# An antibody Fv against a Streptomyces cystatin domain

The surface this antibody covers is a face of strands, bordered by a helix and loops, on the cystatin domain-containing protein of Streptomyces sp. GS7. It mixes charged side chains with nonpolar patches and exposed backbone. All structures and outcomes here come from computational prediction, and none has been measured in an assay.

Target: MAATYFGLKESSKRAGRTNFLGLAEIEKAETRTVAGTMYYIQVKAGESSCKVAEEANWTPEGCGATDPANAKSCTMRVVHRAWQTAAPYELMGGTCKEL

Starting Fv: VH: EVKLEESGGGLVQPGGSLKLSCAASGFNIYDSRTSWVRQTPDKRLELVAATSRYSDNKYYPDSVKGRFTISRDRAKNTLYLQMSSLKSEDTAMYYCTRSNGFSDDDFEYWGQGTLVTVSA VL: DIVMTQSQKFMSTSVGDRVTVTCKASQNIQEWFAWYQQKPGQSPKGLIYSADDRFSGVPDRFIGSGSGTDFTLTISNVQSGDLAEYFCQQSYGIIITFGAGTKLELK

Here is the predicted structure of the unmutated complex.
Amino acid sequence: MAATYFGLKESSKRAGRTNFLGLAEIEKAETRTVAGTMYYIQVKAGESSCKVAEEANWTPEGCGATDPANAKSCTMRVVHRAWQTAAPYELMGGTCKEL
Amino acid sequence: EVKLEESGGGLVQPGGSLKLSCAASGFNIYDSRTSWVRQTPDKRLELVAATSRYSDNKYYPDSVKGRFTISRDRAKNTLYLQMSSLKSEDTAMYYCTRSNGFSDDDFEYWGQGTLVTVSA
Amino acid sequence: DIVMTQSQKFMSTSVGDRVTVTCKASQNIQEWFAWYQQKPGQSPKGLIYSADDRFSGVPDRFIGSGSGTDFTLTISNVQSGDLAEYFCQQSYGIIITFGAGTKLELK
């Protein structure tokens, strides 16, 4: 879950969105041991009601996709390095496609 | 307009050192993952160094680990590759690359390259 | 390391044709796959990322497809400007690797 939320938030920032992408459904998640743990995540996601500029107010309960029926497929790779306590997650790549 | 200009290549003897530079314009090098990819004379491509967007995490393949160091200068908006203990196998065109903003491991923009020749 | 194999080193085609370049991965890499184009005397250029997404400015006659281990780049309505070498690349593993390239030639 934490890797998924990080990935959607980071993807939203990189795309310059006004509102965060919110989770609608996790379709698949796999892990691989690397220098850390690599998460390979496939979700349905869509626009949330939560603004990127107000990230401090972000919650998993309040910032889901507002229209799950029109959610997009997103794939993400997120690495977790537990020893990097200040920034333990990094988005290594991803895309959100319109269906 | 995104531009990447490599410099610092040349002819060097085995065991020698070179420092490559990549001057970036049209974007801030700390806002994207930037990398060095080389192309050997047989046209094979190899990632030889990469850095993260926001942290000091750096990636090197075993072929260059311990010999090559990637670094950045924020004030000059420049990416560097310090190469040492050079071998004839390091002879290649060295490209500076930038990711597409959504995928740090996909190389959307490439510079023109700088040639490094390691020859006795 | 994940080995990316482009079994055809050279391919011949004609203007207006449809040509398909293939690439096989040595293990399942899902969709973490890209294609690059390198024209003679030029730097490589991004063509396809995430198996089937075109980079900005890439014409829609370039079509990527595949997942898992088998990937293709299809070029429809081949133009003379498409004479280039095409490289595949995986980004699933820690170490990024490229295929050896396929050179597209006229006739």

Numbering runs sequentially along each chain. Antibody residues are marked heavy or light, and unmarked residues belong to the target.

At the start, heavy D104 and heavy D105 form salt bridges with target R14 and R77, while heavy CDR2 reaches R81, Q84 and E90. Light W32 lies across Y40, T75, M76, R77, G93 and G94, and light D52 pairs with K97. Each mutant is compared with the parent sequence, the best design up to that point.

## The helix and the edges of the site

The first mutant, heavy F102M with light I94P, is level with the parent sequence by the score, and neither mutation is kept. The methionine rests against R14 where the phenylalanine rested against A15, and proline takes over the contact with V34. One nonpolar contact seems to substitute for another.

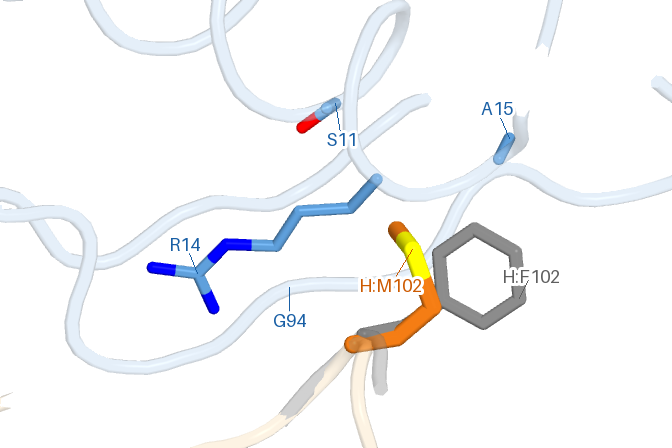
Heavy F102M near target S11, R14, A15 and G94, with the old side chain gray, the new one orange and target residues blue. Throughout, dashed lines are the polar contacts of just the one model drawn; the discussion ignores those that don't recur across predictions.

Heavy S52N with light Y49I also ties and is set aside. Asparagine preserves the serine's hydrogen bond to E90 and adds some packing there. The light-chain tyrosine only grazed T95, so the isoleucine's lack of steady contact probably costs little.

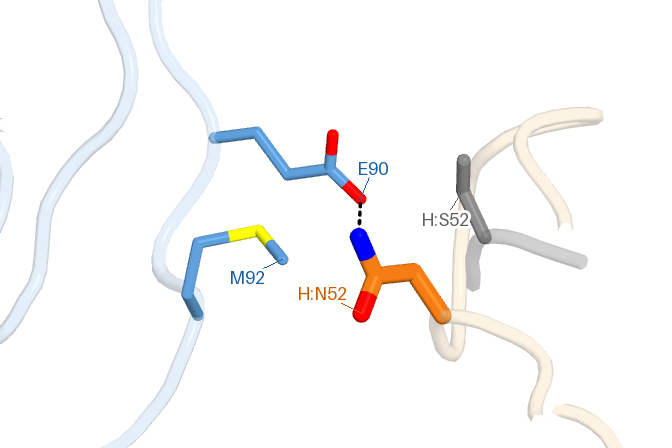
Heavy S52N beside target E90 and M92.

Heavy N57Y with heavy D104H is inferior by the score, and the parent sequence stays. The asparagine had contacted R81 and Q84, while the aspartate paired with R14 and lay along M92. The mutant cannot be placed reliably on the target. Losing the salt bridge is a plausible cause, but the tyrosine's bulk could also matter.

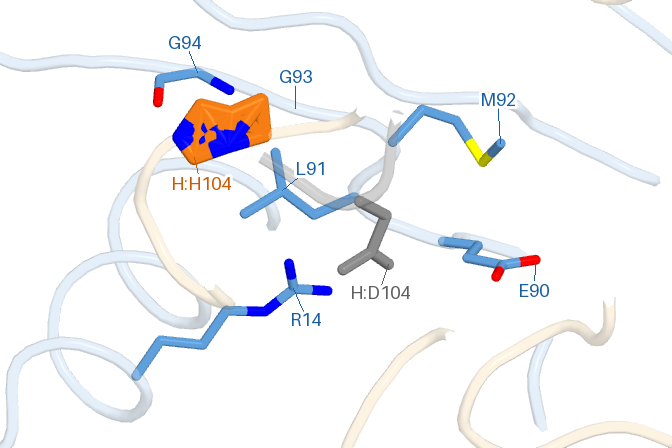
Heavy D104H, laid onto the earlier design's pose, near target R14, E90 and M92.

Heavy Y59V with light S50E makes no appreciable difference and is dropped. Valine gives up the tyrosine's hydrogen bonds to R81 and E90, while glutamate trades packing against T95 for a hydrogen bond to the G94 backbone. Either the lost contacts matter little or the gains offset them.

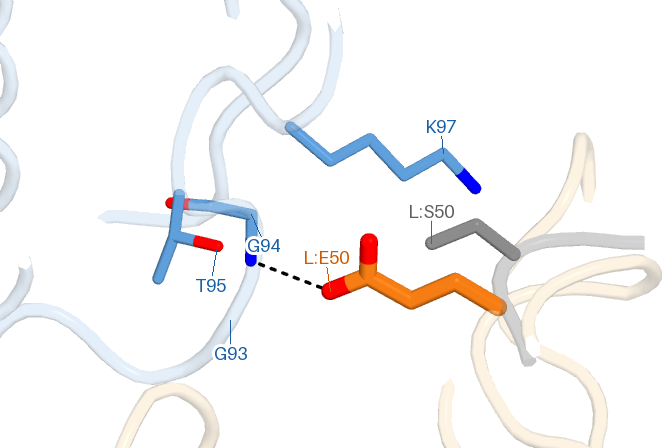
Light S50E near target G94, T95 and K97.

Combining heavy S52G, light Q30L and light I94L again gives a tie, so nothing carries forward. Hydrogen bonds to E90 and E30 disappear, and light L94 covers V34 as isoleucine did. Such polar contacts may be worth little because water can replace them.

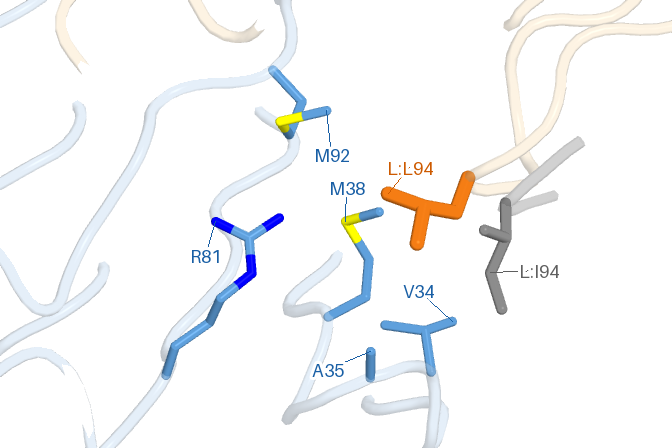
Light I94L near target V34, A35 and M38.

## The CDR3 loops between helix and strands

The mutant with heavy G101V, light S91Y and light I94P is superior by the score and becomes the parent sequence. The contacts hardly explain why: valine only brushes R14, tyrosine keeps the backbone hydrogen bond to R77, and proline still meets V34. Light E31 gains a hydrogen bond to T75, but it did so in tied mutants too. Valine and proline restrict backbone motion and may steady the loops, though no single mutation can be credited.

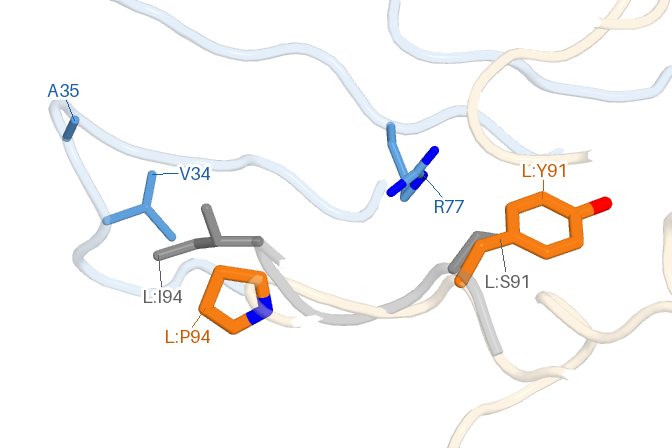
Light I94P and light S91Y with target V34, A35 and R77.

Light E31D with light Y92F leaves the standing unchanged and is not retained. The shorter acid loses its hydrogen bond to T75. Phenylalanine still lies against R32 and Y40, which suggests that the tyrosine's hydroxyl is dispensable.

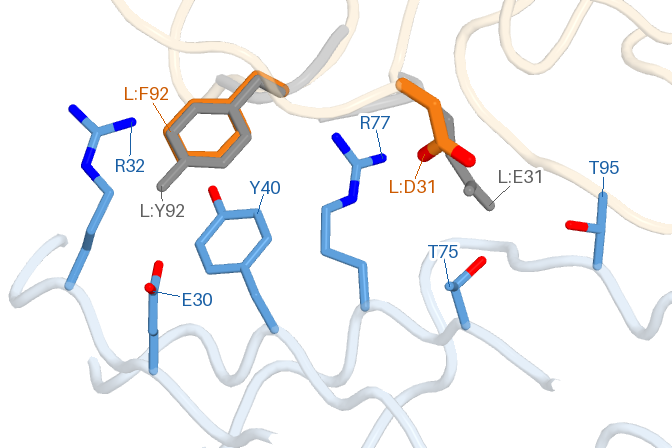
Light Y92F and light E31D near target R32, Y40, T75 and R77.

Heavy F102M with heavy S103Q proves superior by the score, and both mutations enter the parent sequence. The flexible methionine spreads over S11, R14 and A15, where phenylalanine packed only against A15. Glutamine reaches the G94 backbone with a hydrogen bond that serine did not make. Since heavy F102M appeared earlier in a tie, the gain may depend on the glutamine or on the altered loop around it.

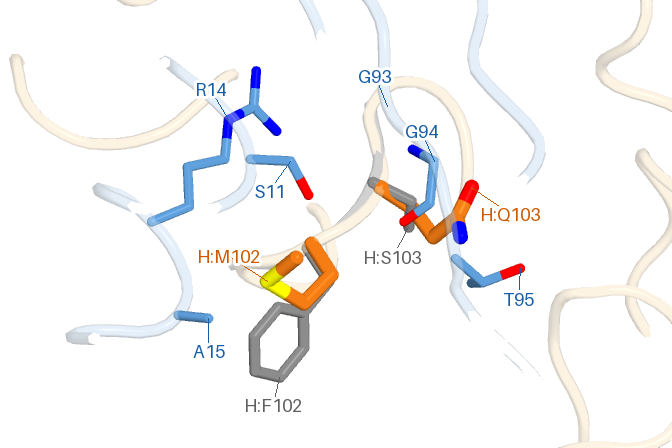
Heavy F102M and heavy S103Q among target S11, R14, A15 and G94.

## Around target R14, R77 and E90

Heavy R53Q, heavy Q103S and light Y91S together are inferior by the score and are discarded. Heavy Q53 removes a positive charge near R14, but also loses the arginine's packing there. The two serines restore starting residues: heavy S103 forfeits the hydrogen bond to G94, while light S91 keeps its backbone bond to R77. Any relief from repulsion seems too small to cover the losses.

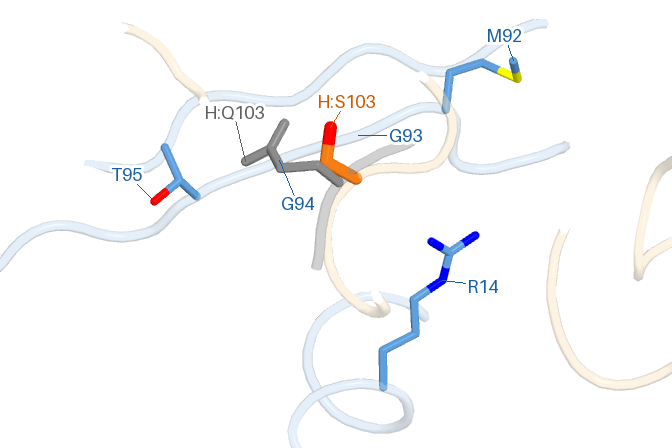
Heavy Q103S near target R14, G93 and G94.

The mutant carrying heavy V101I, heavy D105E and light Y91R is far inferior by the score and is rejected. The original residues contacted R14 and, in the latter two cases, R77, but the mutant has no dependable pose to inspect. A new arginine near R77 may repel it, and lengthening the acid may disturb the salt bridge.

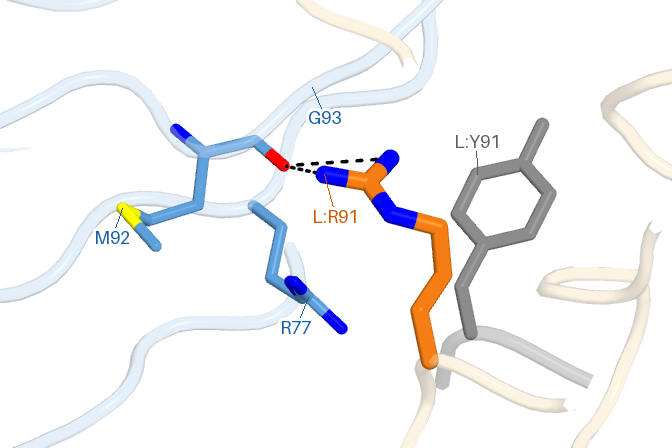
Light Y91R with target R77, M92 and G93.

With heavy S52N, heavy Y54K and heavy N100H, the design is superior by the score, and all three join the parent sequence. Asparagine again bonds to and packs against E90. Lysine abandons the tyrosine's contacts with E10, R14, E90 and L91, and heavy position 100 has no steady contact before or after. Nearby, new hydrogen bonds link heavy S55 to E90, the heavy Q103 backbone to R14, and heavy D104 to the G93 backbone. The benefit may therefore be indirect, through a resettling of the loops.

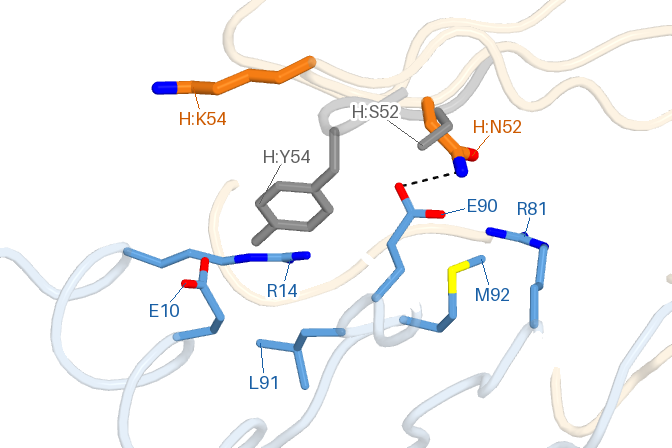
Heavy S52N and heavy Y54K near target E10, R14, E90 and L91.

Heavy Q103D with heavy D105N comes out inferior by the score and is not kept. The salt bridge to R77 passes from heavy position 105 to heavy position 103, at the cost of the glutamine's hydrogen bonds to R14 and G94. The loop's net charge is unchanged, so the placement of its acid and amide appears to matter.

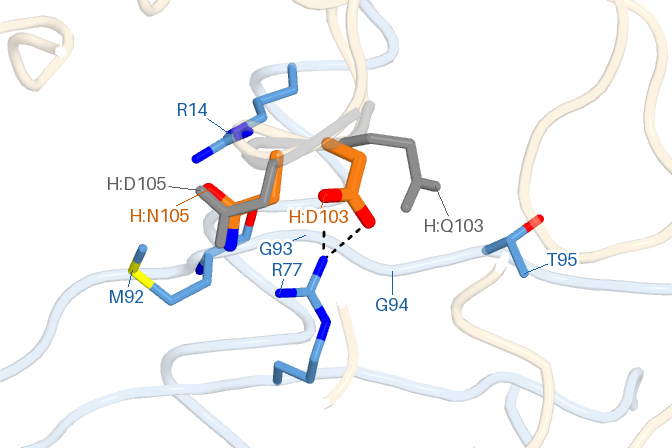
Heavy Q103D and heavy D105N near target R14, R77 and G94.

## The strand face and its border with the helix

Light D52R, light Y91H and light Y92M make a mutant that is inferior by the score, leaving the parent sequence in place. The salt bridge to K97 becomes a meeting of two positive charges, the most evident liability. Histidine keeps its backbone bond to R77, while methionine loses its own but still covers R32 and Y40.

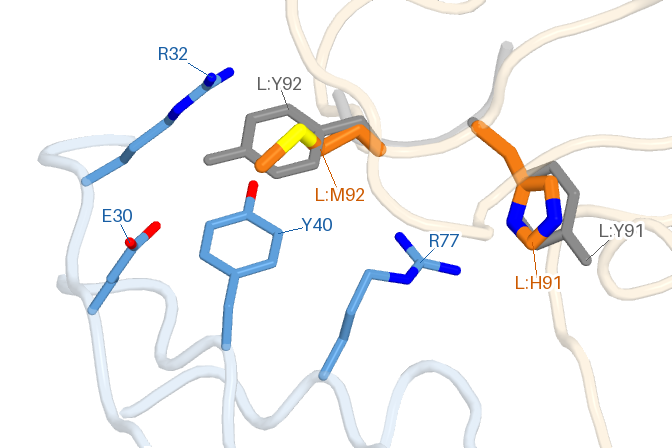
Light Y92M and light Y91H near target R32, Y40 and R77.

Heavy R33L with light G93L is on a par with the parent sequence and is left behind. The arginine only skimmed M92, and its replacement makes no steady contact. Light L93 loses a backbone hydrogen bond to R32 and merely brushes V34 and Y40. The bonds from heavy S55 to E90 and heavy D104 to G93 also vanish, so neither looks essential.

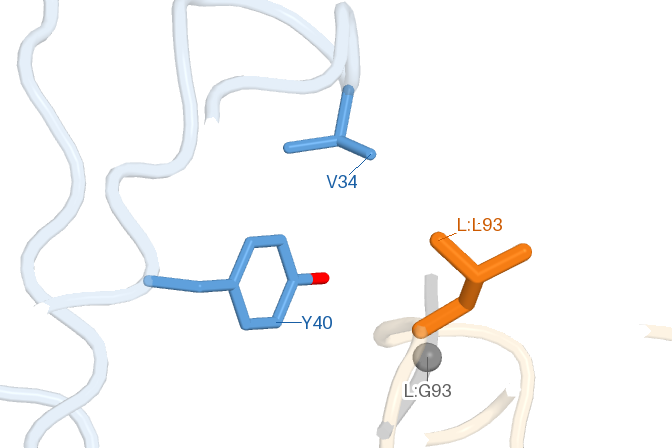
Light G93L beside target V34 and Y40.

By the score, light E31V with light Y91R is inferior, and the pair is discarded. Valine loses the hydrogen bond to T75, while arginine keeps the backbone bond to R77 but presses its own positive charge against that residue. Losing the T75 bond was tolerated with light E31D, which makes repulsion the likelier cause.

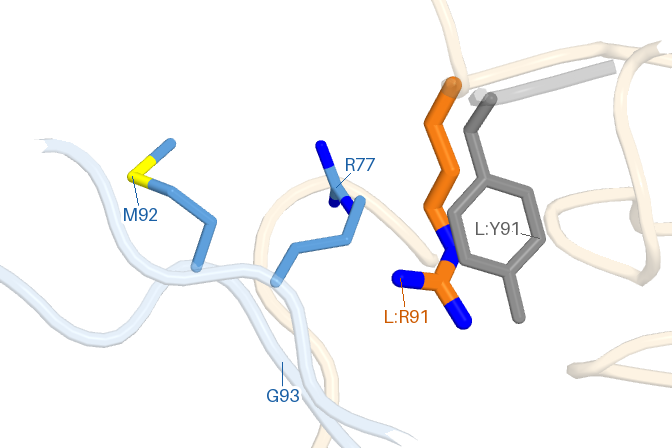
Light Y91R near target R77, M92 and G93.

Heavy M102Q with light Q30S produces a tie and is not adopted. Glutamine gives up packing against S11 and R14 but retains A15 and the backbone bond to G94. Serine no longer reaches E30. The methionine's wider coverage of the helix thus seems optional.

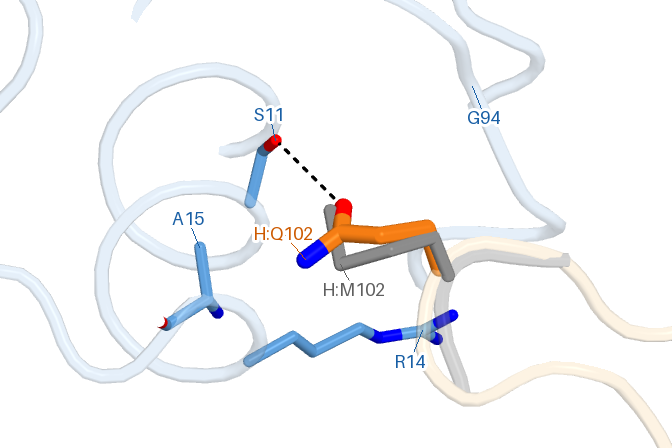
Heavy M102Q near target S11, R14, A15 and G94.

Heavy V101I with light Y91R is far inferior by the score, so the parent sequence stands. Isoleucine gains a backbone hydrogen bond to R14, but arginine again brings like charge close to R77. Every mutant containing light Y91R falls behind, which implicates that charge. The two that also contain heavy V101I fall furthest, so the larger side chain may add a penalty that the contacts do not reveal.

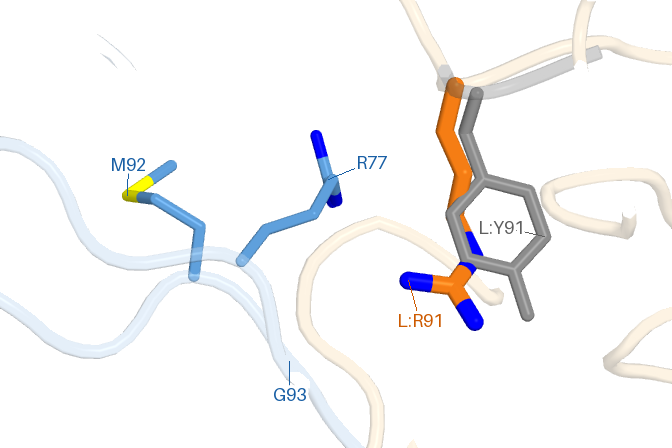
Light Y91R beside target R77, M92 and G93.

## The interface as a whole

The best design carries heavy S52N, Y54K, N100H, G101V, F102M and S103Q, together with light S91Y and I94P. It is far superior to the start by the score, although its predicted interface is only moderately confident.

Final Fv: VH: EVKLEESGGGLVQPGGSLKLSCAASGFNIYDSRTSWVRQTPDKRLELVAATNRKSDNKYYPDSVKGRFTISRDRAKNTLYLQMSSLKSEDTAMYYCTRSHVMQDDDFEYWGQGTLVTVSA VL: DIVMTQSQKFMSTSVGDRVTVTCKASQNIQEWFAWYQQKPGQSPKGLIYSADDRFSGVPDRFIGSGSGTDFTLTISNVQSGDLAEYFCQQYYGPIITFGAGTKLELK

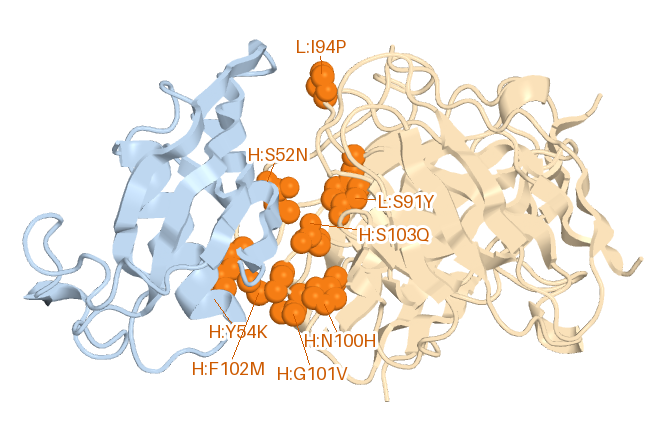
The final complex, with the target pale blue, the binder pale orange and side chains that differ from the start as orange spheres.

The predictions favor acids facing the target's basic residues: heavy D104 at R14, heavy D105 at R77, and light D52 and light D53 at K97. They also favor a heavy CDR3 that hydrogen-bonds to the backbone around G93 and G94, with valine at heavy 101 and glutamine at heavy 103. Light W32, never mutated, supplies a broad aromatic contact with the strands. Light 92 accepts tyrosine or phenylalanine against R32 and Y40, and light 94 accepts several nonpolar residues against V34. Light 91 is best served by an uncharged residue, here tyrosine, while heavy N52 offers a neutral hydrogen bond to E90.

The predictions argue against positive charge at light 91 or light 52, against removing or relocating the heavy CDR3 acids, and more tentatively against isoleucine at heavy 101. Because the mutations always came in combination, these preferences remain inferences.